Nanobody variants against a bacterial cupin type-1 domain-containing protein

This site asks a binder to satisfy several kinds of chemistry at once. The target, a bacterial cupin type-1 domain-containing protein, mixes acidic residues and arginines with prolines and aliphatic side chains across a surface of loops, strands and helices. A nanobody has to cover the nonpolar parts while compensating for the water it strips from the charges beside them.

Target sequence: MQKIILPFLAFVVALAFANKPSVQTQNAPPASPHLPRGTATDVSGAEIQSLVQKTAADRVSDQAIRVVSINGEYNVGLGVVHRAKTSGAQAGGGIEHSRITEIYHVIEGNATLVTGGSMDNTSEFPADHPVVAVLNGPSTRGGPLQNGVSRKIGPGDVVIIPPNTPHWFSEISSDQIVYLVVRVDPHKVLPAGYMPK

Starting nanobody: EVQLVESGGGLVQAGGSLRLSCAASGFIFSKTHLDWYRQAPGKQRVVVASISSGGSTEYSNSVKGRFTISRDNAKNTVYLQMNSLKPEDTAVYYCAAVDFYVPKLLLDLYWGQGTQVTVSS

A model of the two together, with the target as the first chain:
Amino acid sequence: MQKIILPFLAFVVALAFANKPSVQTQNAPPASPHLPRGTATDVSGAEIQSLVQKTAADRVSDQAIRVVSINGEYNVGLGVVHRAKTSGAQAGGGIEHSRITEIYHVIEGNATLVTGGSMDNTSEFPADHPVVAVLNGPSTRGGPLQNGVSRKIGPGDVVIIPPNTPHWFSEISSDQIVYLVVRVDPHKVLPAGYMPK
Amino acid sequence: EVQLVESGGGLVQAGGSLRLSCAASGFIFSKTHLDWYRQAPGKQRVVVASISSGGSTEYSNSVKGRFTISRDNAKNTVYLQMNSLKPEDTAVYYCAAVDFYVPKLLLDLYWGQGTQVTVSS
Repeated sequence: MQKIILPFLAFVVALAFANKPSVQTQNAPPASPHLPRGTATDVSGAEIQSLVQKTAADRVSDQAIRVVSINGEYNVGLGVVHRAKTSGAQAGGGIEHSRITEIYHVIEGNATLVTGGSMDNTSEFPADHPVVAVLNGPSTRGGPLQNGVSRKIGPGDVVIIPPNTPHWFSEISSDQIVYLVVRVDPHKVLPAGYMPK
Repeated sequence: EVQLVESGGGLVQAGGSLRLSCAASGFIFSKTHLDWYRQAPGKQRVVVASISSGGSTEYSNSVKGRFTISRDNAKNTVYLQMNSLKPEDTAVYYCAAVDFYVPKLLLDLYWGQGTQVTVSS
């Protein structure tokens, strides 16, 4: 159920008359109109490939593509991540995000993703760091994950990573891994209206 | 060419203090996010403090309240003031810079050579 500002006041009055405690709202009233019907945000495969190709093959990039406001109630972010093959040693350990859910969809390559467990020696990213301000919202990095769950991922796979879930790649076995990331942003910590430069 | 040169390490007794310095060149220092990492014997390198280009700071839980990161953009230098040192702070301390490709995750770091800090009990 989405938050609605002006019709919300009228909708709240209607809910007060129609709904007593704790909603079994399942015969919900019609959705409020927020955007014209048929409005969508399109991102072509060509744009996504162009963003990946701008990254040097031996580097890591996490590139925001869009942050779309959904009726001013929450945001949906879209990005693309490229990671080069790892040569064994891990750098920096794991990361987690306190405000967003990430959905990975693997386009190319293979890797071992570890999720869950805990991190030692944690440190928050500063608020004006691009990881926070553009990509992921408030985030914490730390040492290697302890007691996480490993799985191999490859093209076509989808992983849903809830808030406060440590994660990192323990191995990238292909020359690279490329995945889309959808970022569900119910707290509106991402920059609505973002476009790549 | 990017260069980061750490200094100020040494041997100190528990409870003591040290101030580390990292002189930087080869990039636009005032637009750079900078970190201090440390690597204890037999352990992986982990972040202890961060300072953004705007001056915002963050610390790992293991050093919060005892260490202070600061920067002097006129001197292209980042500092780590370490107070109330403990034997578990014994490590090689590294300065790192991470700014050249926004937005980027931290795996693309430039490193100094490190400076040894040894805290005796």

All structures and binding outcomes here are computational predictions, and none has been measured. Numbering runs sequentially along each chain and follows no antibody scheme. Substitutions are always in the binder, and each variant is built on and compared with the current lead, initially the starting nanobody.

Variant 1. Ser52Thr in CDR2 comes with Pro103Lys and Asp108Gln in CDR3. Ser52 lies against target Pro126 and hydrogen-bonds to target Asp128, Pro103 has no lasting contact, and Asp108 forms a salt bridge with target Arg59 and a hydrogen bond to the target's Val60 backbone. The variant outperforms the start in silico and becomes the current lead. Thr52 keeps the serine's contacts and adds target His129, Lys103 finds no steady partner, and Gln108 only grazes the surface. Elsewhere, binder Ser56 engages target Pro126 and Asp128, and binder Phe100 reaches target Val134. A snugger CDR2 may outweigh the lost salt bridge, but no single substitution can take the credit.

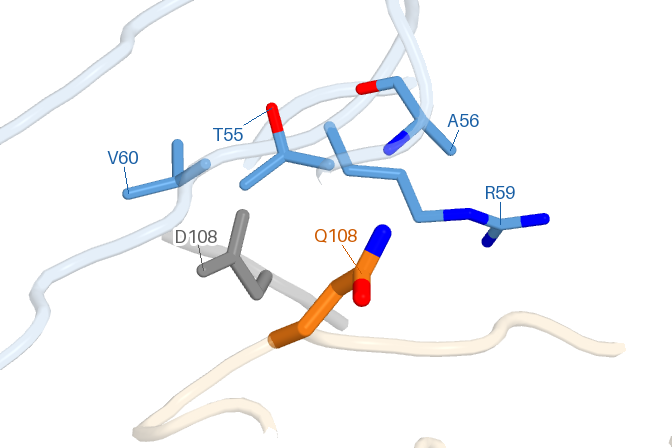
Asp108Gln, with the old binder laid onto the new pose, the old side chain gray, the new one orange, and target Thr55, Ala56, Arg59 and Val60 blue. These views use one predicted model apiece and draw its polar contacts as dashes; the text counts only contacts that most of the models share.

Variant 2. Ser50Asp replaces a CDR2 serine that hydrogen-bonds to target Arg141. The result is a far poorer predicted binder and is dropped. No reliable pose emerges, so the cause is uncertain. Binder Asp35 already pairs with that arginine, and another carboxylate might cost more in desolvation and repulsion than it recovers.

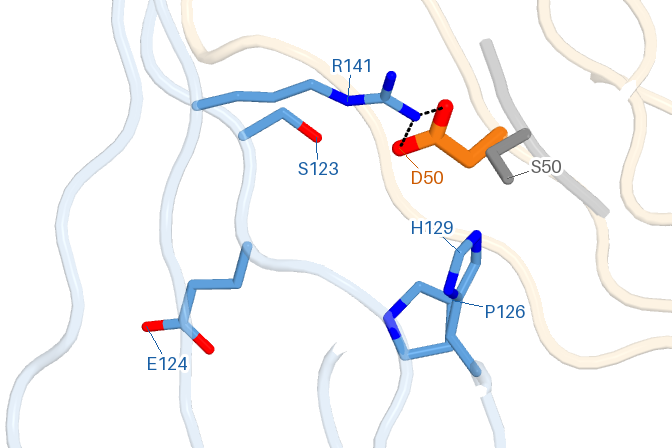
Ser50Asp, with target Ser123, Glu124, Pro126, His129 and Arg141.

Variant 3. Thr52Val, Leu109Tyr and Tyr110Leu are made together. Thr52 hydrogen-bonds to target Asp128, Leu109 lightly brushes target Arg59, Val60 and Ala91, and Tyr110 rests on target Arg59. This combination underperforms badly in silico, leaving the lead unchanged. The complex cannot be placed with confidence. Valine has threonine's shape without its hydroxyl, so a lost hydrogen bond is plausible, though either CDR3 substitution could also be responsible.

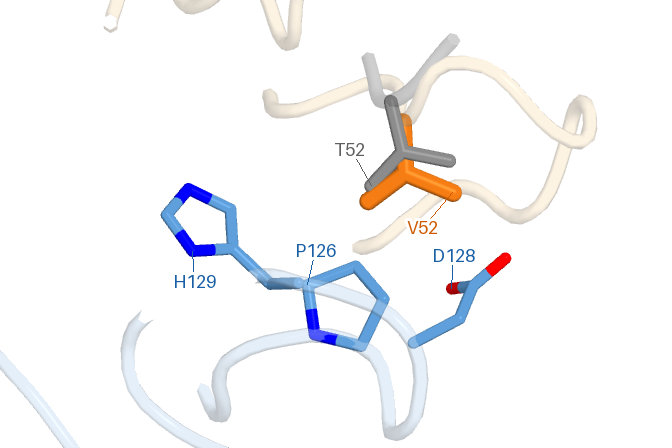
Thr52Val, with target Pro126, Asp128 and His129.

Variant 4. Gln108Asp and Leu109Glu put acids at neighbouring CDR3 positions that only skim the target around Arg59 and Val60. The variant is a poorer predicted binder and is not kept. Asp108 restores the salt bridge to target Arg59, but the pose shifts, Glu109 meets target Leu6, and binder Ser50 loses its hydrogen bond to target Arg141. The ion pair apparently does not compensate for the wider disturbance.

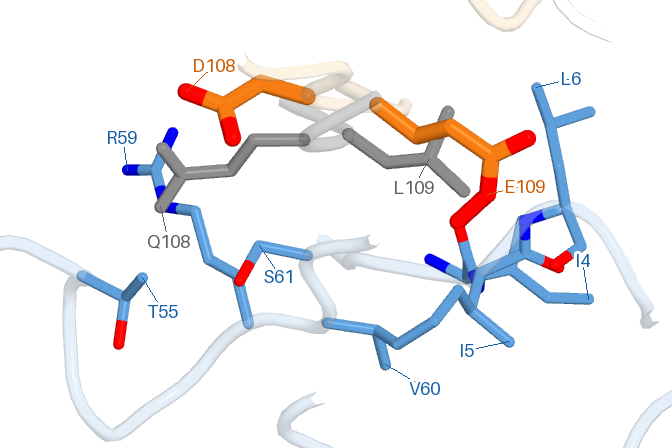
Gln108Asp and Leu109Glu, with target residues including Leu6, Arg59 and Val60.

Variant 5. Asp35Asn, Glu58Arg and Leu106Val alter all three CDRs. Asp35 forms the salt bridge to target Arg141, Glu58 lies against target Glu124 and Pro126, and Leu106 contacts target Gln63. Predicted binding is far poorer, and the lead stands. There is no trustworthy pose to inspect. Neutralizing the arginine's partner is a reasonable suspect, but its effect cannot be separated from the other two.

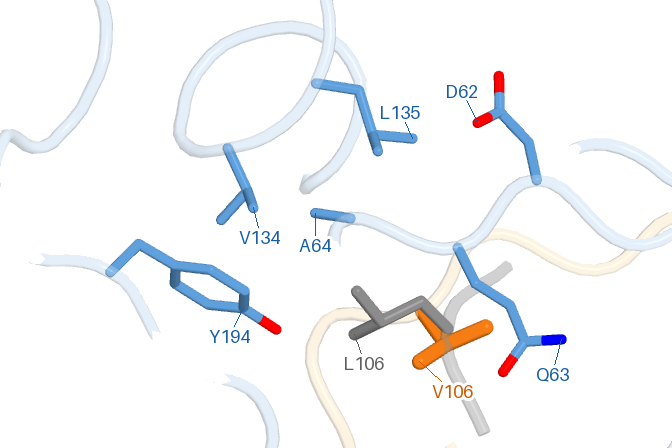
Leu106Val, with target Asp62, Gln63, Ala64, Val134, Leu135 and Tyr194.

Variant 6. Lys104Arg exchanges one basic residue for another at a CDR3 position with no persistent target contact. It outperforms the current lead in silico and is carried forward. Arg104 hydrogen-bonds to target Gln63 and, through its backbone, to target Tyr194. Since the charge is unchanged, the gain probably comes from the reach and hydrogen-bonding geometry of the guanidinium group.

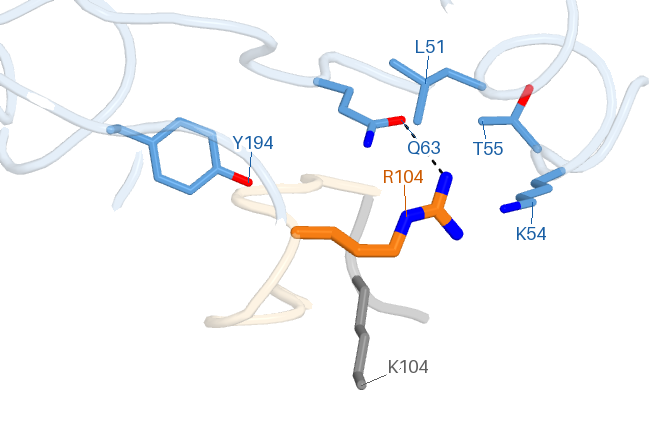
Lys104Arg, with the old binder laid onto the new pose, beside target Leu51, Lys54, Thr55, Gln63 and Tyr194.

Variant 7. Leu109Glu is now made alone. In the current lead, Leu109 sits against target Val60, and their backbones hydrogen-bond. The variant underperforms in silico and is set aside. Glu109 preserves those interactions, although binder Arg45 loses its backbone bond to target Gly93. A carboxylate beside a nonpolar valine likely pays a desolvation penalty, and this substitution may also have contributed to the result of variant 4.

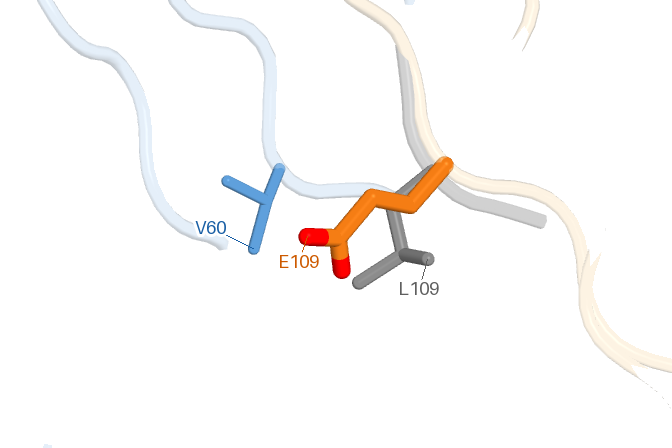
Leu109Glu, with target Val60.

Variant 8. Ser56Ala removes the hydroxyl from a CDR2 residue that touches target Pro126 and hydrogen-bonds to target Asp128. This gives a poorer predicted binder, so serine stays. Ala56 makes only glancing contact with either residue, which suggests that a polar partner for the aspartate matters here.

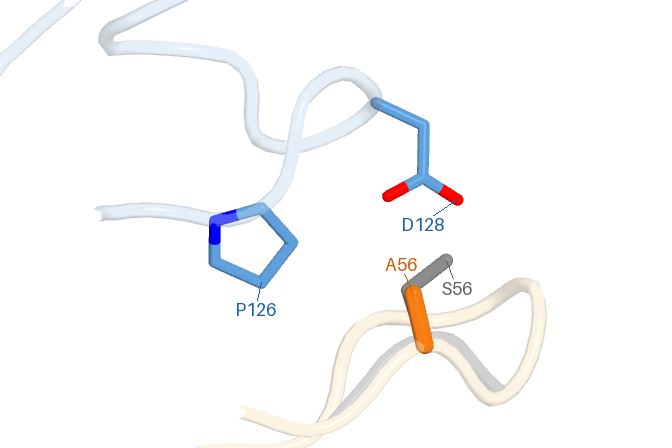
Ser56Ala, with target Pro126 and Asp128.

Variant 9. Phe100Trp enlarges a CDR3 ring that covers target Pro130 and Val134. In silico it underperforms by a wide margin, and phenylalanine is retained. Trp100 covers the same residues, but hydrogen bonds disappear elsewhere, including those from binder Arg104 to target Gln63 and from binder Gln39 to the target's Ala89 backbone. The bulkier indole may nudge the rest of the interface out of alignment.

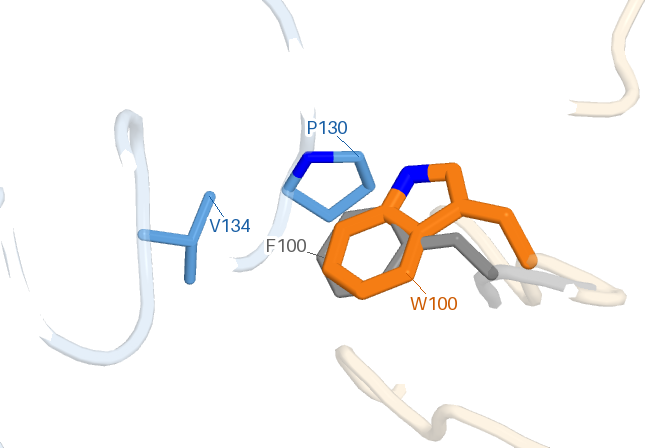
Phe100Trp, with target Pro130 and Val134.

Variant 10. Thr32Ile changes a CDR1 residue that has no steady contact with the target. The variant is a better predicted binder and becomes the current lead. Ile32 has no steady contact either, so the interface offers no explanation. An effect on the nanobody's own loop packing is possible but speculative.

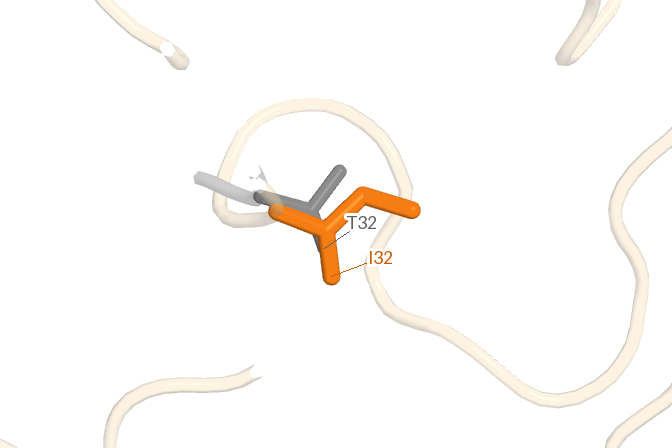
Thr32Ile, with no target residue near enough to be drawn.

Variant 11. Leu106Tyr puts an aromatic ring where leucine lies against target Gln63. It is a much poorer predicted binder and is dropped. Tyr106 additionally reaches target Ser61, but binder Leu109 loses its backbone bond to target Val60, and binder Gln39 lets go of target Ala89. Accommodating the ring probably disrupts the pairing of CDR3 with the target backbone.

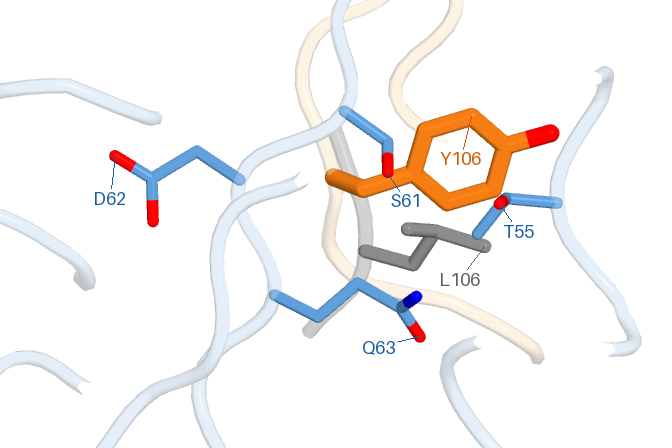
Leu106Tyr, with target Thr55, Ser61, Asp62 and Gln63.

Variant 12. Thr52Tyr and Val98Met enlarge two residues that touch target His129, with Thr52 also contacting target Pro126 and Asp128. The pair strongly underperforms in silico, and neither is kept. Tyr52 gives up the hydrogen bond to target Asp128 for one to target Arg141, while Met98 lies against target Phe125. Binder Tyr37, Gln39 and Arg45 all lose hydrogen bonds to the target. Extra bulk at either position may unseat the framework.

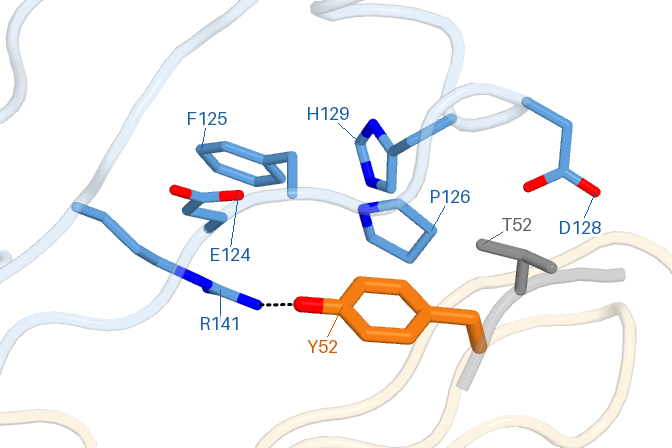
Thr52Tyr, with target residues including Pro126, Asp128, His129 and Arg141.

Variant 13. Gly54Lys is paired with Tyr101Asn. Gly54 only grazes target Asp128, and Tyr101 has no consistent partner. This variant outperforms the current lead in silico and replaces it. Lys54 still only grazes the aspartate, and Asn101 remains unengaged. Longer-range attraction between lysine and the acidic loop could help, but the contacts neither explain the gain nor assign it to one substitution.

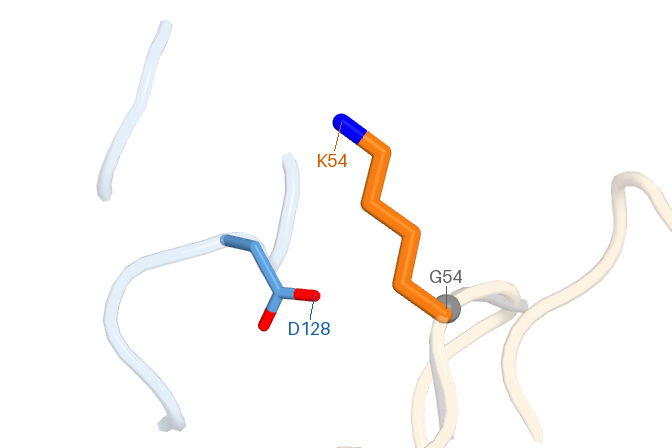
Gly54Lys, with target Asp128.

Variant 14. Glu58Gly, Phe100Leu and Leu105Asn come together. Glu58 sits by target Pro126 and the like-charged Glu124, Phe100 covers target Pro130 and Val134, and Leu105 nestles among target Ala64, Val134 and Tyr194. The outcome is a poorer predicted binder, so the lead holds. Gly58 scarcely reaches the target, Leu100 loses target Val134, and Asn105 keeps its backbone bond to target Ala64 but loses the packing there. Reduced surface coverage probably outweighs any relief of charge repulsion.

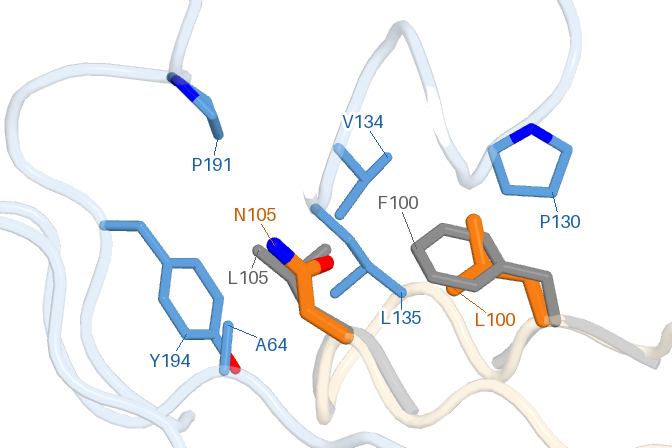
Leu105Asn and Phe100Leu, with target residues including Ala64, Pro130, Val134 and Tyr194.

Variant 15. Leu105Ser and Leu107Ser replace leucines whose side chains touch target Val134 and Leu135, respectively, and whose backbones pair with target Ala64 and Asp62. The variant underperforms severely in silico and is discarded. The backbone bonds survive, and Ser105 even hydrogen-bonds to target Tyr194, but the contacts with target Val134 and Leu135 are lost. Backbone pairing seems insufficient without hydrophobic burial alongside it.

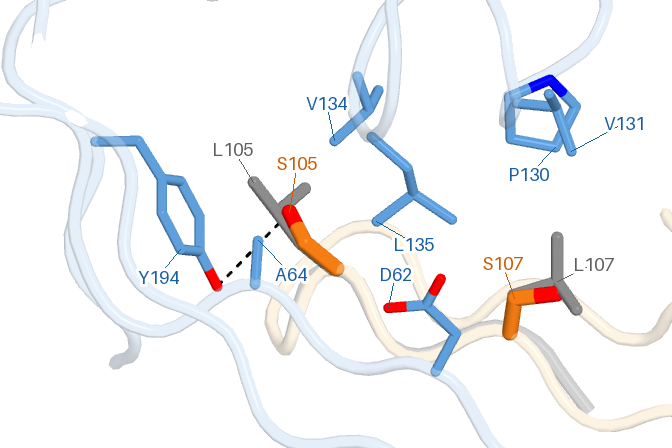
Leu105Ser and Leu107Ser, with target residues including Asp62, Ala64, Val134, Leu135 and Tyr194.

Variant 16. Ser56Asn places an amide where serine contacts target Pro126 and hydrogen-bonds to target Asp128. Predicted binding is about the same, and the lead keeps serine. Asn56 loses the proline contact but still bonds to the aspartate. Taken with the alanine variant, this points to the hydrogen bond as the useful feature.

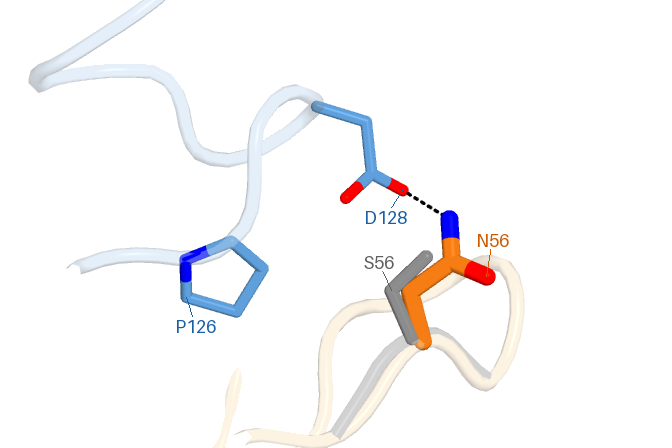
Ser56Asn, with target Pro126 and Asp128.

Variant 17. Val98Thr, Val102Pro and Gln108His all fall in CDR3. Val98 touches target His129, Val102 has no regular contact, and Gln108 leans on target Arg59. The variant performs comparably in silico and is not adopted. Thr98 and His108 preserve those contacts, His108 adds target Ser61, and Pro102 stays unengaged, while binder Leu109 loses its packing against target Val60. These positions may be tolerant, or small effects may cancel.

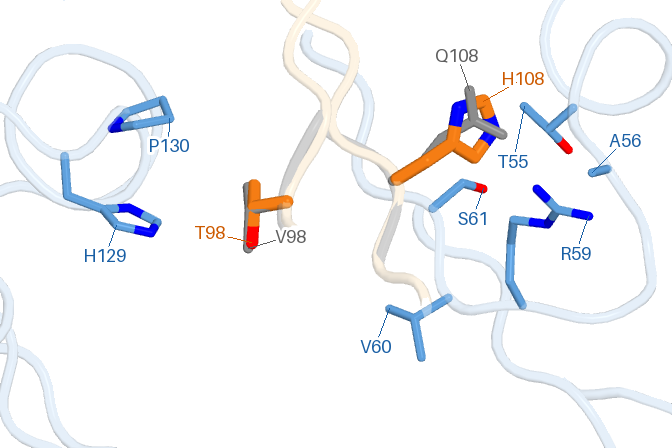
Gln108His and Val98Thr, with target residues including Arg59, Ser61, His129 and Pro130.

Variant 18. Tyr59Asn shrinks a CDR2 residue in marginal contact with target Thr122 and Ser123. The prediction is essentially unchanged, and the lead remains. Asn59 is equally peripheral, although binder Asn61 gains a hydrogen bond to the target's Thr122 backbone. The ring appears to contribute little.

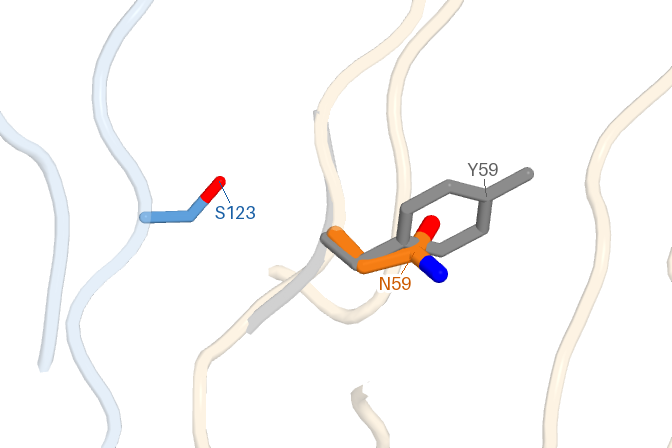
Tyr59Asn, with target Ser123.

The best design overall is variant 13, which carries Thr32Ile, Ser52Thr, Gly54Lys, Tyr101Asn, Pro103Lys, Lys104Arg and Asp108Gln. It is a far better predicted binder than the start, and its interface is modelled with confidence.

Final nanobody: EVQLVESGGGLVQAGGSLRLSCAASGFIFSKIHLDWYRQAPGKQRVVVASITSKGSTEYSNSVKGRFTISRDNAKNTVYLQMNSLKPEDTAVYYCAAVDFNVKRLLLQLYWGQGTQVTVSS

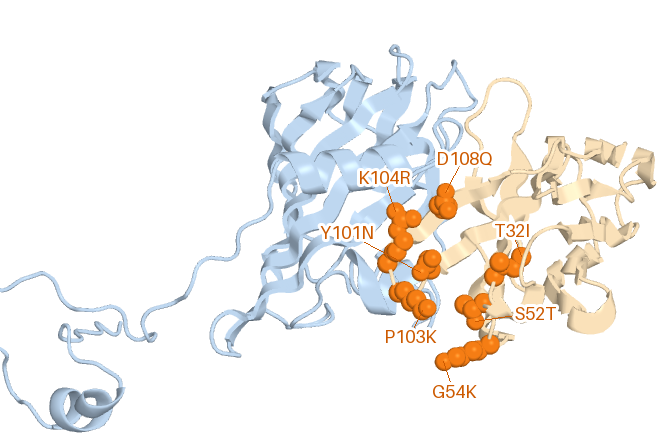
The final complex, with the target pale blue, the binder pale orange, and side chains that differ from the start as orange spheres.

The predictions favor a binder whose CDR3 runs along the target backbone, with binder positions 105, 107 and 109 hydrogen-bonded to target Ala64, Asp62 and Val60. Leucines suit these positions and position 106. Binder Phe100, Leu105 and Leu107 together cover the target's nonpolar Pro130, Val134 and Leu135, while arginine at binder position 104 reaches target Gln63.

On the polar side, the predictions favor compact hydrogen-bonding partners for target Asp128: threonine at binder position 52 and serine or asparagine at 56. Target Arg141 is met by binder Asp35 and Tyr37, with a neutral serine nearby at 50. The binder's framework adds further hydrogen bonds through Gln39, Arg45 and Asn61. Isoleucine at binder position 32 is also favored, for no evident structural reason.

What the predictions disfavor in the binder is an acid at 50 or 109, loss of the polar group at 56, serines at both 105 and 107, and greater bulk such as tryptophan at 100 or tyrosine at 106. An added local contact appears to be worth little when it costs the backbone pairing, framework contacts or hydrophobic cover that hold the modelled complex together.